The target is a phosphopantetheine attachment site from Actinomycetes.

Target sequence: MSEPRTAHNTEEIKRITVQWAAEILEEPEMTAQDNFLDLGGHSILALRLCRYAAERFGVEYDIMTLFEQDLAAAAEDLATKIASARSNPSGKE

Starting binder, a nanobody numbered sequentially along its chain: ELQLVESGGGLVQAGGSLTVSCAASGRTLSDYYLGWSRQAPGKERELVAGILGGGKIFYADTVKGRFTISRDNAKNTLYLQMNSLKPEDTAMYYCAAIEVIGPGDDTIYWGQGTQVTVSG

Computed backbone of the complex, before any changes:
């Protein structure tokens, strides 16, 4: 038994977040410790990243966290929103 | 194809109000994530308000409580109502649309911008 499912899910969300950010910004060497805006992205590209999260997880990143902190922090915040969404499903439909 | 045209900018005194508009043609706005960005002199372009999935709304902390983003689907127009304006709100304001559904098309559509100048 390698990891708790919660810890694995959070690590997976970080990996996916880095992958998406790297694709959007065309920066293949991005890491979780990079900030989304520092690599030349327009802040509007945060909406594209939020769209990817909405399609995959049904929730969006916190945009101010994407602007002000690293991708790891943004992914951790998203994981919290995913957990909250399970207990209070969106009225999106 | 989607085209966006901003209008409604101008000169306004501090404390005043102004509404800018973004008229869309070619496609309906209902399928897009939408945003207003601004670029002040000597600063980078920043997203100040957005409409996301399910109608969720984002505001940057610097404008929260003063700006209201809205969409009128019948007029195919995005709005930004700006109240309690400050000189620091002086900027070129751009609307943008991000395609929500599409076979790998991640295009961001931008308008040309409308200038808002807050004096005083």

All structures and binding outcomes here are computational predictions, and none has been measured.

## Design 1: G54N

G54N adds a small polar side chain in CDR2, where the glycine only grazes target K92. If we introduce it, what we see is looser predicted binding than at the start. The variant cannot be placed reliably on the target, so contacts offer no explanation. The starting design stands.

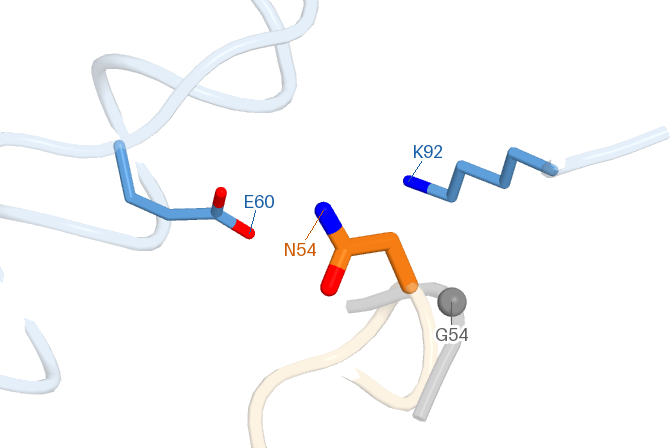
G54N laid onto the earlier design's pose near target E60 and K92, with the old residue gray, the new one orange and target residues blue. Dashes in these pictures mark polar contacts in a single prediction; the description keeps to bonds found in a majority of the models.

## Design 2: G54W

G54W puts a large aromatic ring on the same glycine near target K92. Modeling places it above the best design so far, and it is carried forward. W54 lies against target A54, G58, V59 and E60, where a helix gives way to a loop, and binder Y33 gains packing against target E60. The broad indole probably helps by covering surface that glycine leaves bare.

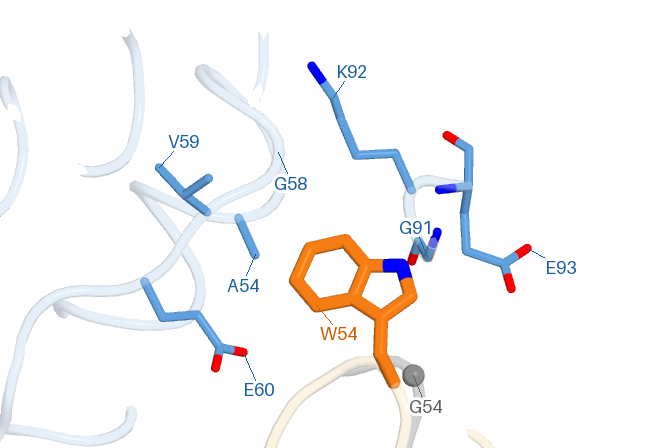
G54W with target A54, G58, V59 and E60.

## Design 3: Y33F+L52I+G104N

Y33F removes the hydroxyl from a CDR1 tyrosine that touches target L47, C50 and R51 and hydrogen-bonds to E60. L52I reshapes a CDR2 leucine resting on target C50, E60 and I63, and G104N replaces a CDR3 glycine that brushes target Y52. I'd call the set a heavy loser for predicted binding. No dependable complex emerges. Phenylalanine cannot supply the tyrosine's hydrogen bond, which may contribute, but the three effects are not separated here.

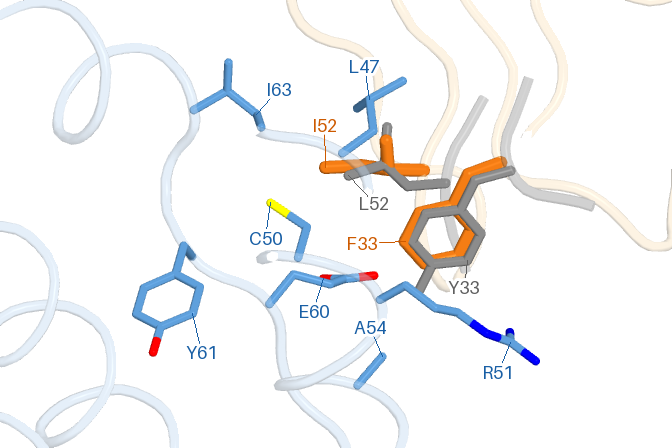
Y33F+L52I with target L47, C50, R51, E60 and I63.

## Design 4: Y32R+V100M+D106E

Y32R changes a CDR1 residue that skims target R51. In CDR3, V100M replaces a valine lying against target R51 and Y52, and D106E lengthens an aspartate that forms a salt bridge with target R48 and a hydrogen bond with Y52. Set against the best design so far, the variant shows superior predicted binding, and all three mutations are kept.

E106 now bridges to target R51 and holds R48 through a backbone hydrogen bond. M100 touches target R51 only lightly, and R32 has no stable partner. Around target S43, framework residues S37 and R45 gain contact while binder L47 loses a backbone hydrogen bond. The new charge pairing may help, but no single mutation can be credited.

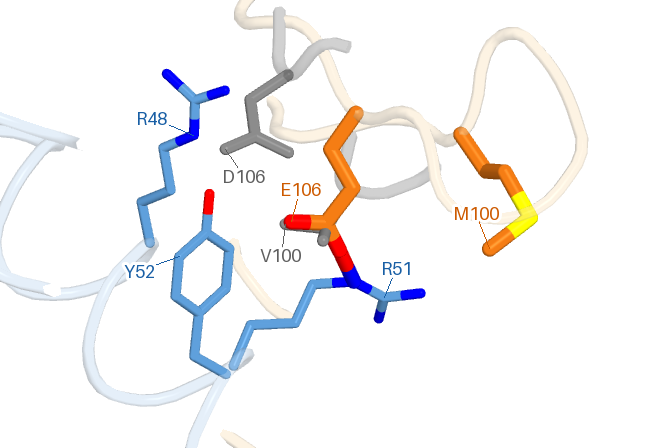
D106E+V100M with target R48, R51 and Y52.

## Design 5: I51L+G53K

I51L+G53K alters CDR2, where I51 hardly reaches target L47 and G53 makes a backbone hydrogen bond to target E60. Modeling suggests that the binder loses much of its affinity. K53 preserves the backbone bond and L51 makes no lasting contact, so the contacts do not account for so large a drop.

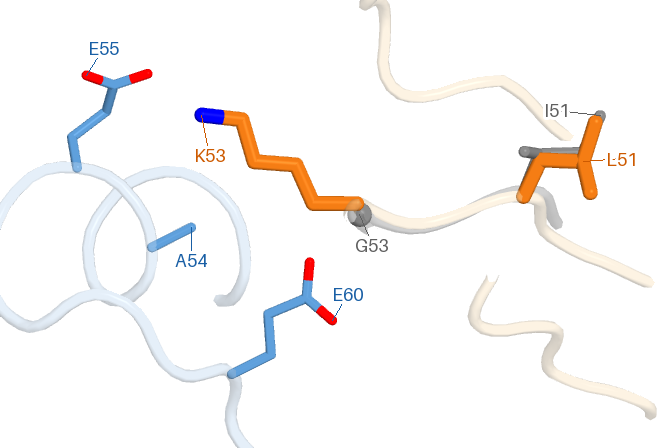
G53K+I51L with target A54, E55 and E60.

## Design 6: G53P+W54G+I98L

G53P replaces the glycine bonded to target E60, W54G removes the ring covering the adjacent target surface, and I98L changes a CDR3 residue seated on target I44, L47 and R48. With these introduced, we see far looser predicted binding. The model finds no convincing arrangement. Proline restricts the backbone and lacks an amide hydrogen, which could compound the loss of the ring.

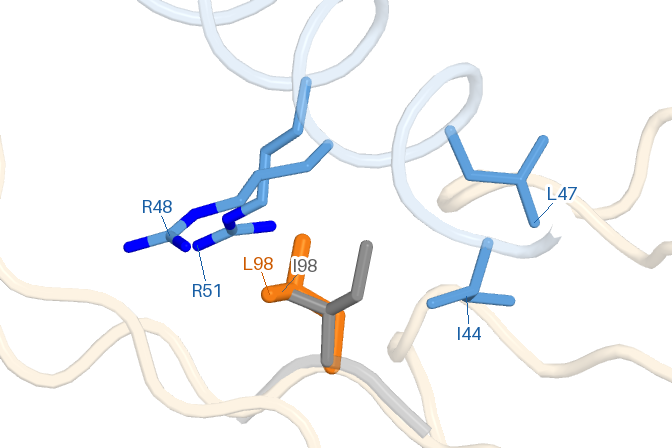
I98L laid onto the earlier design's pose, with target I44, L47, R48 and R51.

## Design 7: E106T

E106T puts a short, neutral side chain in place of the CDR3 glutamate paired with target R51. The calculation places it below the best design so far. T106 hydrogen-bonds to target R48 and touches R51 and Y52, but the salt bridge is gone, and contacts around target S43 and I44 shift. Beside these arginines, a neutral hydroxyl seems a poor substitute for a negative charge.

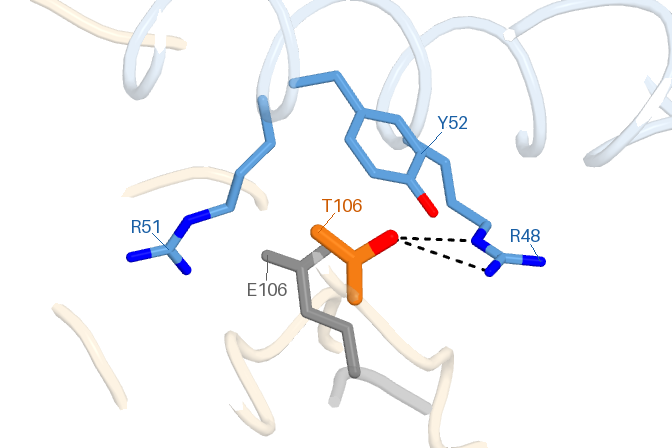
E106T with target R48, R51 and Y52.

## Design 8: G53L

G53L adds a hydrophobic side chain to the CDR2 glycine whose backbone bonds to target E60. I'd call it a loser for predicted binding. L53 keeps that bond and leans on target A54 and E60, but binder W54 loses target A54 and G58, and binder L52 loses target C50. The leucine appears to make its contacts at its neighbors' expense.

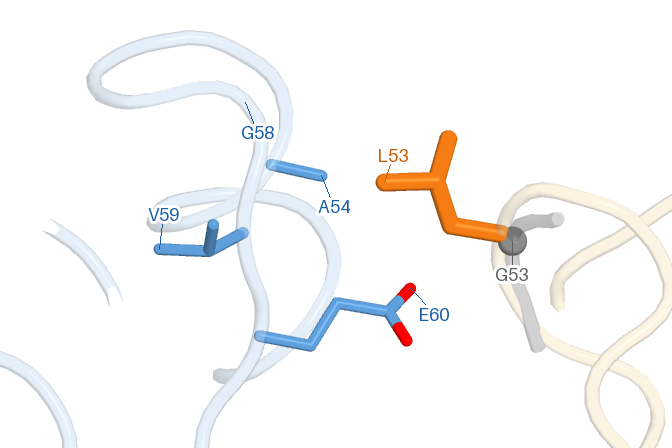
G53L with target A54, G58, V59 and E60.

## Design 9: W54G

W54G alone strips CDR2 of the ring lying across target A54, G58, V59 and E60. Compared with the best design so far, its computed binding is inferior. The glycine has no persistent contact, and binder Y33 loses its packing against target E60. This mirrors design 2 and supports the inference that the ring's coverage matters.

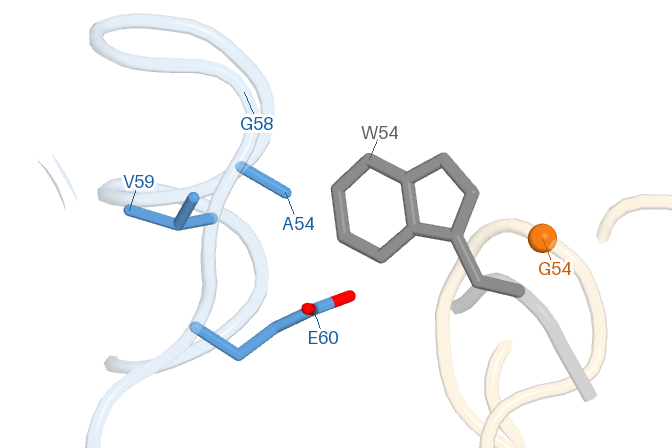
W54G with target A54, G58, V59 and E60.

## Design 10: Y33K+L34W

In CDR1, Y33K replaces the tyrosine that rests on target C50 and R51 and hydrogen-bonds to E60, while L34W enlarges a residue in marginal contact with target I44 and L47. Modeling suggests a large loss of affinity. No trustworthy binding geometry results. Although lysine could in principle pair with target E60, it lacks the flat ring, and the added tryptophan may disturb the fold.

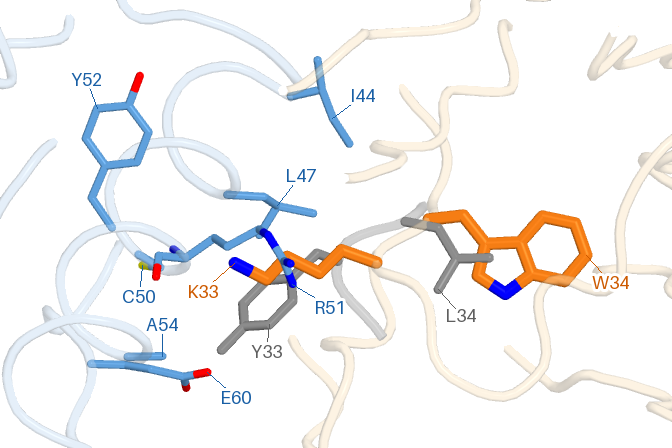
Y33K+L34W laid onto the earlier design's pose, with target I44, L47, C50, R51 and E60.

## Design 11: Y33L

Y33L exchanges the same tyrosine, set among target C50, R51 and E60, for an aliphatic residue. If we introduce it, we see much looser predicted binding. The complex is no longer modeled with confidence. Hydrophobicity alone seems insufficient here, probably because tyrosine offers both a ring for packing and a hydroxyl for the target's carboxylate.

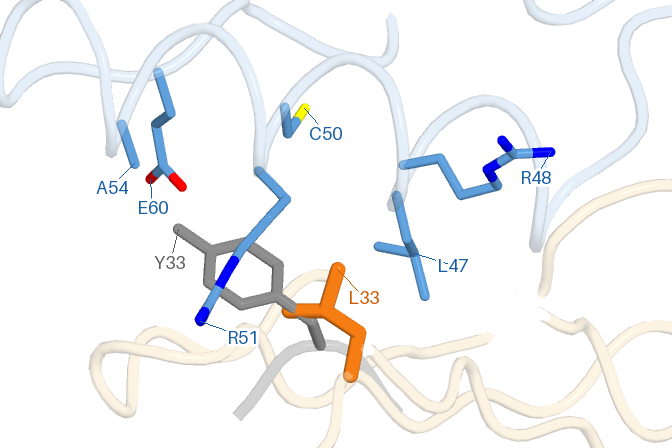
Y33L with target L47, C50, R51 and E60.

## Design 12: G35V+G53Y

G35V+G53Y adds bulk to a CDR1 glycine that grazes target I44 and to the CDR2 glycine bonded to target E60. The prediction places the pair far below the best design so far. The binder has no well-defined position on the target. Crowding at either site is plausible, but this design cannot distinguish them.

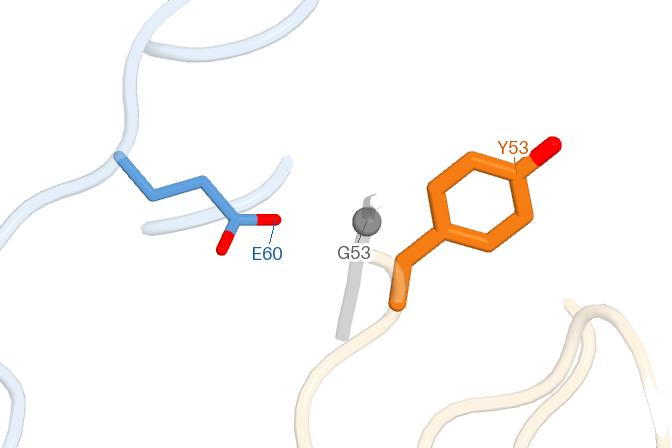
G53Y with target E60.

## Design 13: G53S+I98L+E106D

G53S adds a hydroxyl side chain at the backbone contact with target E60, I98L moves the branch of the residue on target I44, L47 and R48, and E106D shortens the acid paired with target R51. I'd call the combination a loser for predicted binding, by a wide margin.

S53 gains a hydrogen bond to target E60, and D106 bridges to target R48. L98, however, leaves the isoleucine's partners and touches only target R51. That lost packing is a plausible cause, though I98L is not tested alone.

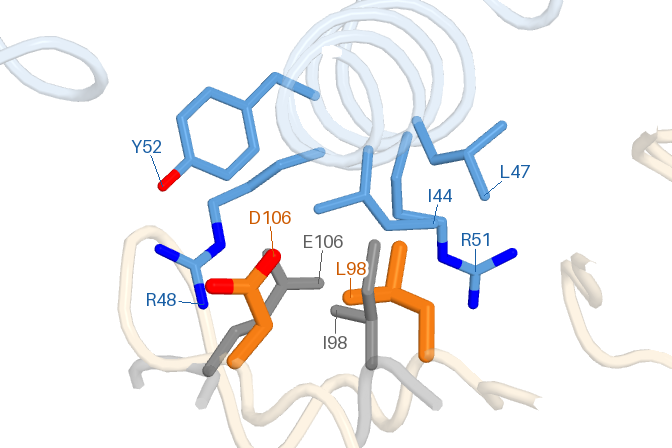
E106D+I98L with target I44, L47, R48, R51 and Y52.

## Design 14: G50F+G53Y+E106I

G50F and G53Y place aromatic rings on CDR2 glycines, the first just reaching target L47 and the second bonded to target E60. E106I removes the charge facing target R51. Set against the best design so far, the variant is far inferior in predicted binding. With no reliable complex to inspect, crowding in CDR2 and the missing salt bridge are only possible explanations.

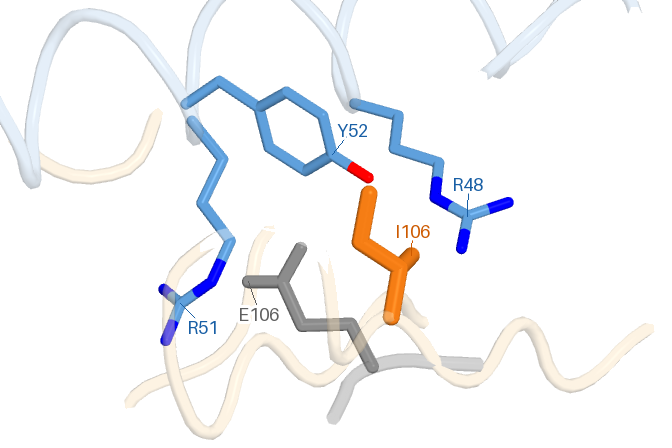
E106I laid onto the earlier design's pose, with target R48, R51 and Y52.

## Design 15: L52I

L52I swaps the CDR2 leucine on target L47, C50 and I63 for its isomer. Modeling suggests that affinity falls sharply. I52 still meets target L47 and I63 but no longer reaches C50. Since size and hydrophobicity hardly change, shape is the likely cause: isoleucine branches closer to the backbone. This mutation may also have contributed to the result of design 3.

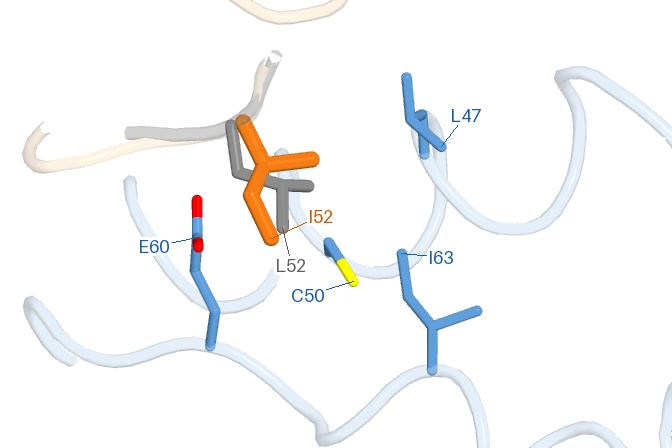
L52I with target L47, C50, E60 and I63.

## Design 16: G53S+W54K+E106D

G53S alters the glycine bonded to target E60, W54K replaces the ring over target A54 and the following loop, and E106D shortens the partner of target R51. On introducing them, we see far looser predicted binding. S53 adds a hydrogen bond to target E60 and D106 engages target R48 and Y52, but K54 finds no steady partner. The polar contacts apparently fail to make up for the missing ring, although the blame cannot be apportioned.

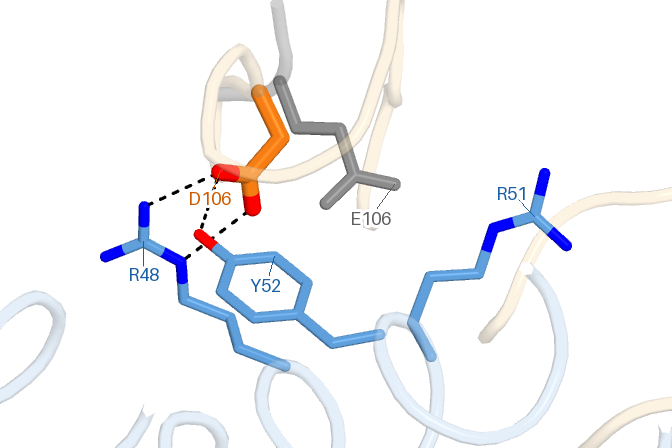
E106D with target R48, R51 and Y52.

## Design 17: G35V

G35V alone adds a branched side chain to the CDR1 glycine that lightly touches target I44. The computed ranking puts it far below the best design so far. No credible bound arrangement is found. The slight original contact does not explain this, but the position may have no room for a side chain. G35V could by itself account for design 12.

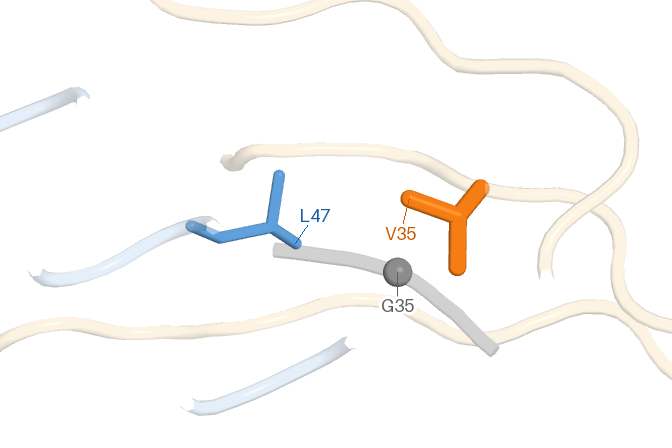
G35V with target L47.

## Design 18: L34K+G35Y+W54R

L34K and G35Y change CDR1 residues that skim target I44, with L34 also near target L47. W54R substitutes a cation for the ring on target A54, G58, V59 and E60. I'd call this a heavy loser for predicted binding. The binder's placement becomes uncertain. Bulk at position 35 and loss of W54 are each unfavorable in other designs, and both may act here.

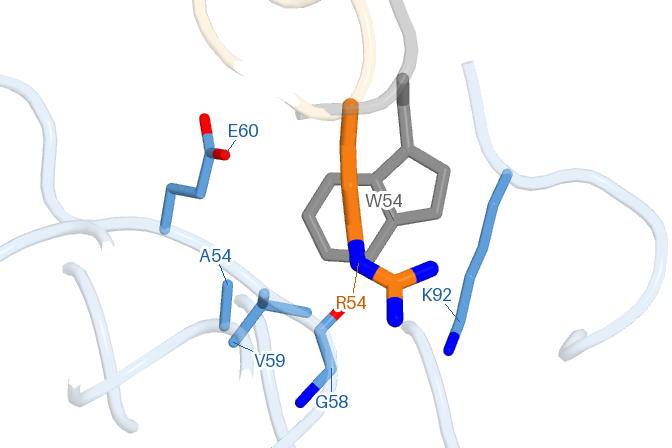
W54R with target A54, G58, V59 and E60.

## Design 19: G104L+E106D

In CDR3, G104L gives a side chain to a glycine with no consistent target contact, and E106D shortens the acid bridged to target R51. Set against the best design so far, the variant has superior predicted binding, and both mutations are kept.

L104 reaches target W20 and Y52, while D106 forms salt bridges with both target R48 and R51. Binder P103 gains a backbone hydrogen bond to target R51, and binder I108 settles against target R48. Leucine on an aromatic patch and an acid shared between arginines both make chemical sense, but neither mutation is tested alone.

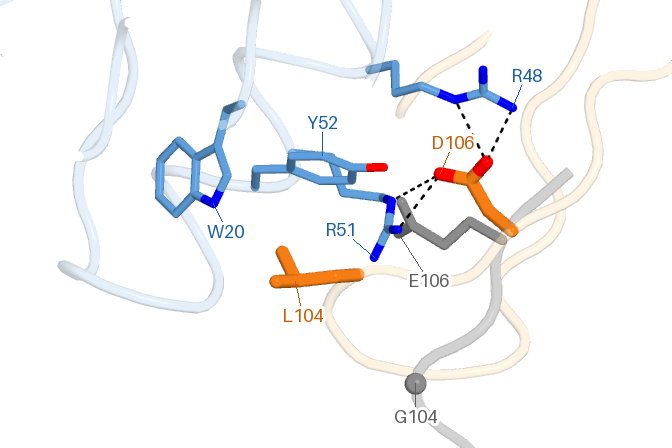
E106D+G104L with target W20, R48, R51 and Y52.

## What the target wants from a binder

Design 19 is the best overall, with a confidently modeled interface and predicted binding far better than the start. It carries Y32R+G54W+V100M+G104L, and position 106 is again aspartate.

Its sequence: ELQLVESGGGLVQAGGSLTVSCAASGRTLSDRYLGWSRQAPGKERELVAGILGWGKIFYADTVKGRFTISRDNAKNTLYLQMNSLKPEDTAMYYCAAIEMIGPLDDTIYWGQGTQVTVSG

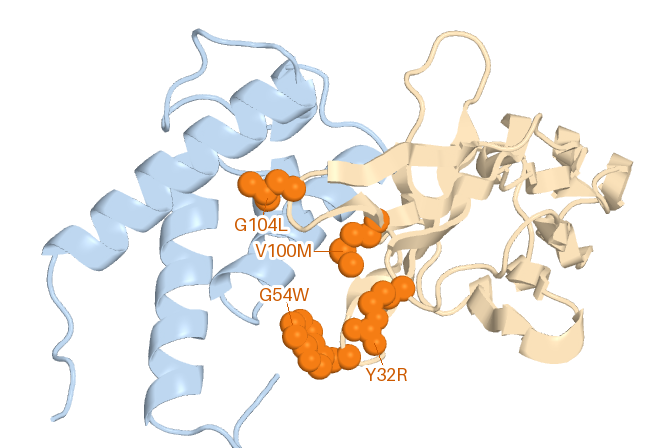
The whole final complex, with the target pale blue, the binder pale orange and the side chains that differ from the start as orange spheres.

The predictions favor a close fit around target C50 and E60. Single mutations give the firmest evidence: the binder does best with tyrosine at 33 for packing and hydrogen bonding, leucine rather than isoleucine at 52, and tryptophan at 54 to cover the junction of helix and loop. Glycine is preferred at 35 and also at 53, where the backbone bonds to target E60.

In CDR3, the predictions favor an acid at 106 facing target R48 and R51. Isoleucine at 98 on the target helix and leucine at 104 against target W20 and Y52 also look favorable, though the evidence comes from combined mutations. Other contacts in the final model go untested, including binder K56 with target E60, binder F58 with target I63 and M64, and binder A96, I108 and W110 around target I44.

The changes to avoid, on these predictions, are adding bulk at binder positions 35 and 53, removing the rings at 33 and 54, moving the branch at 52 and neutralizing 106. New contacts appear most useful when they cover free target surface and leave the neighboring packing in place.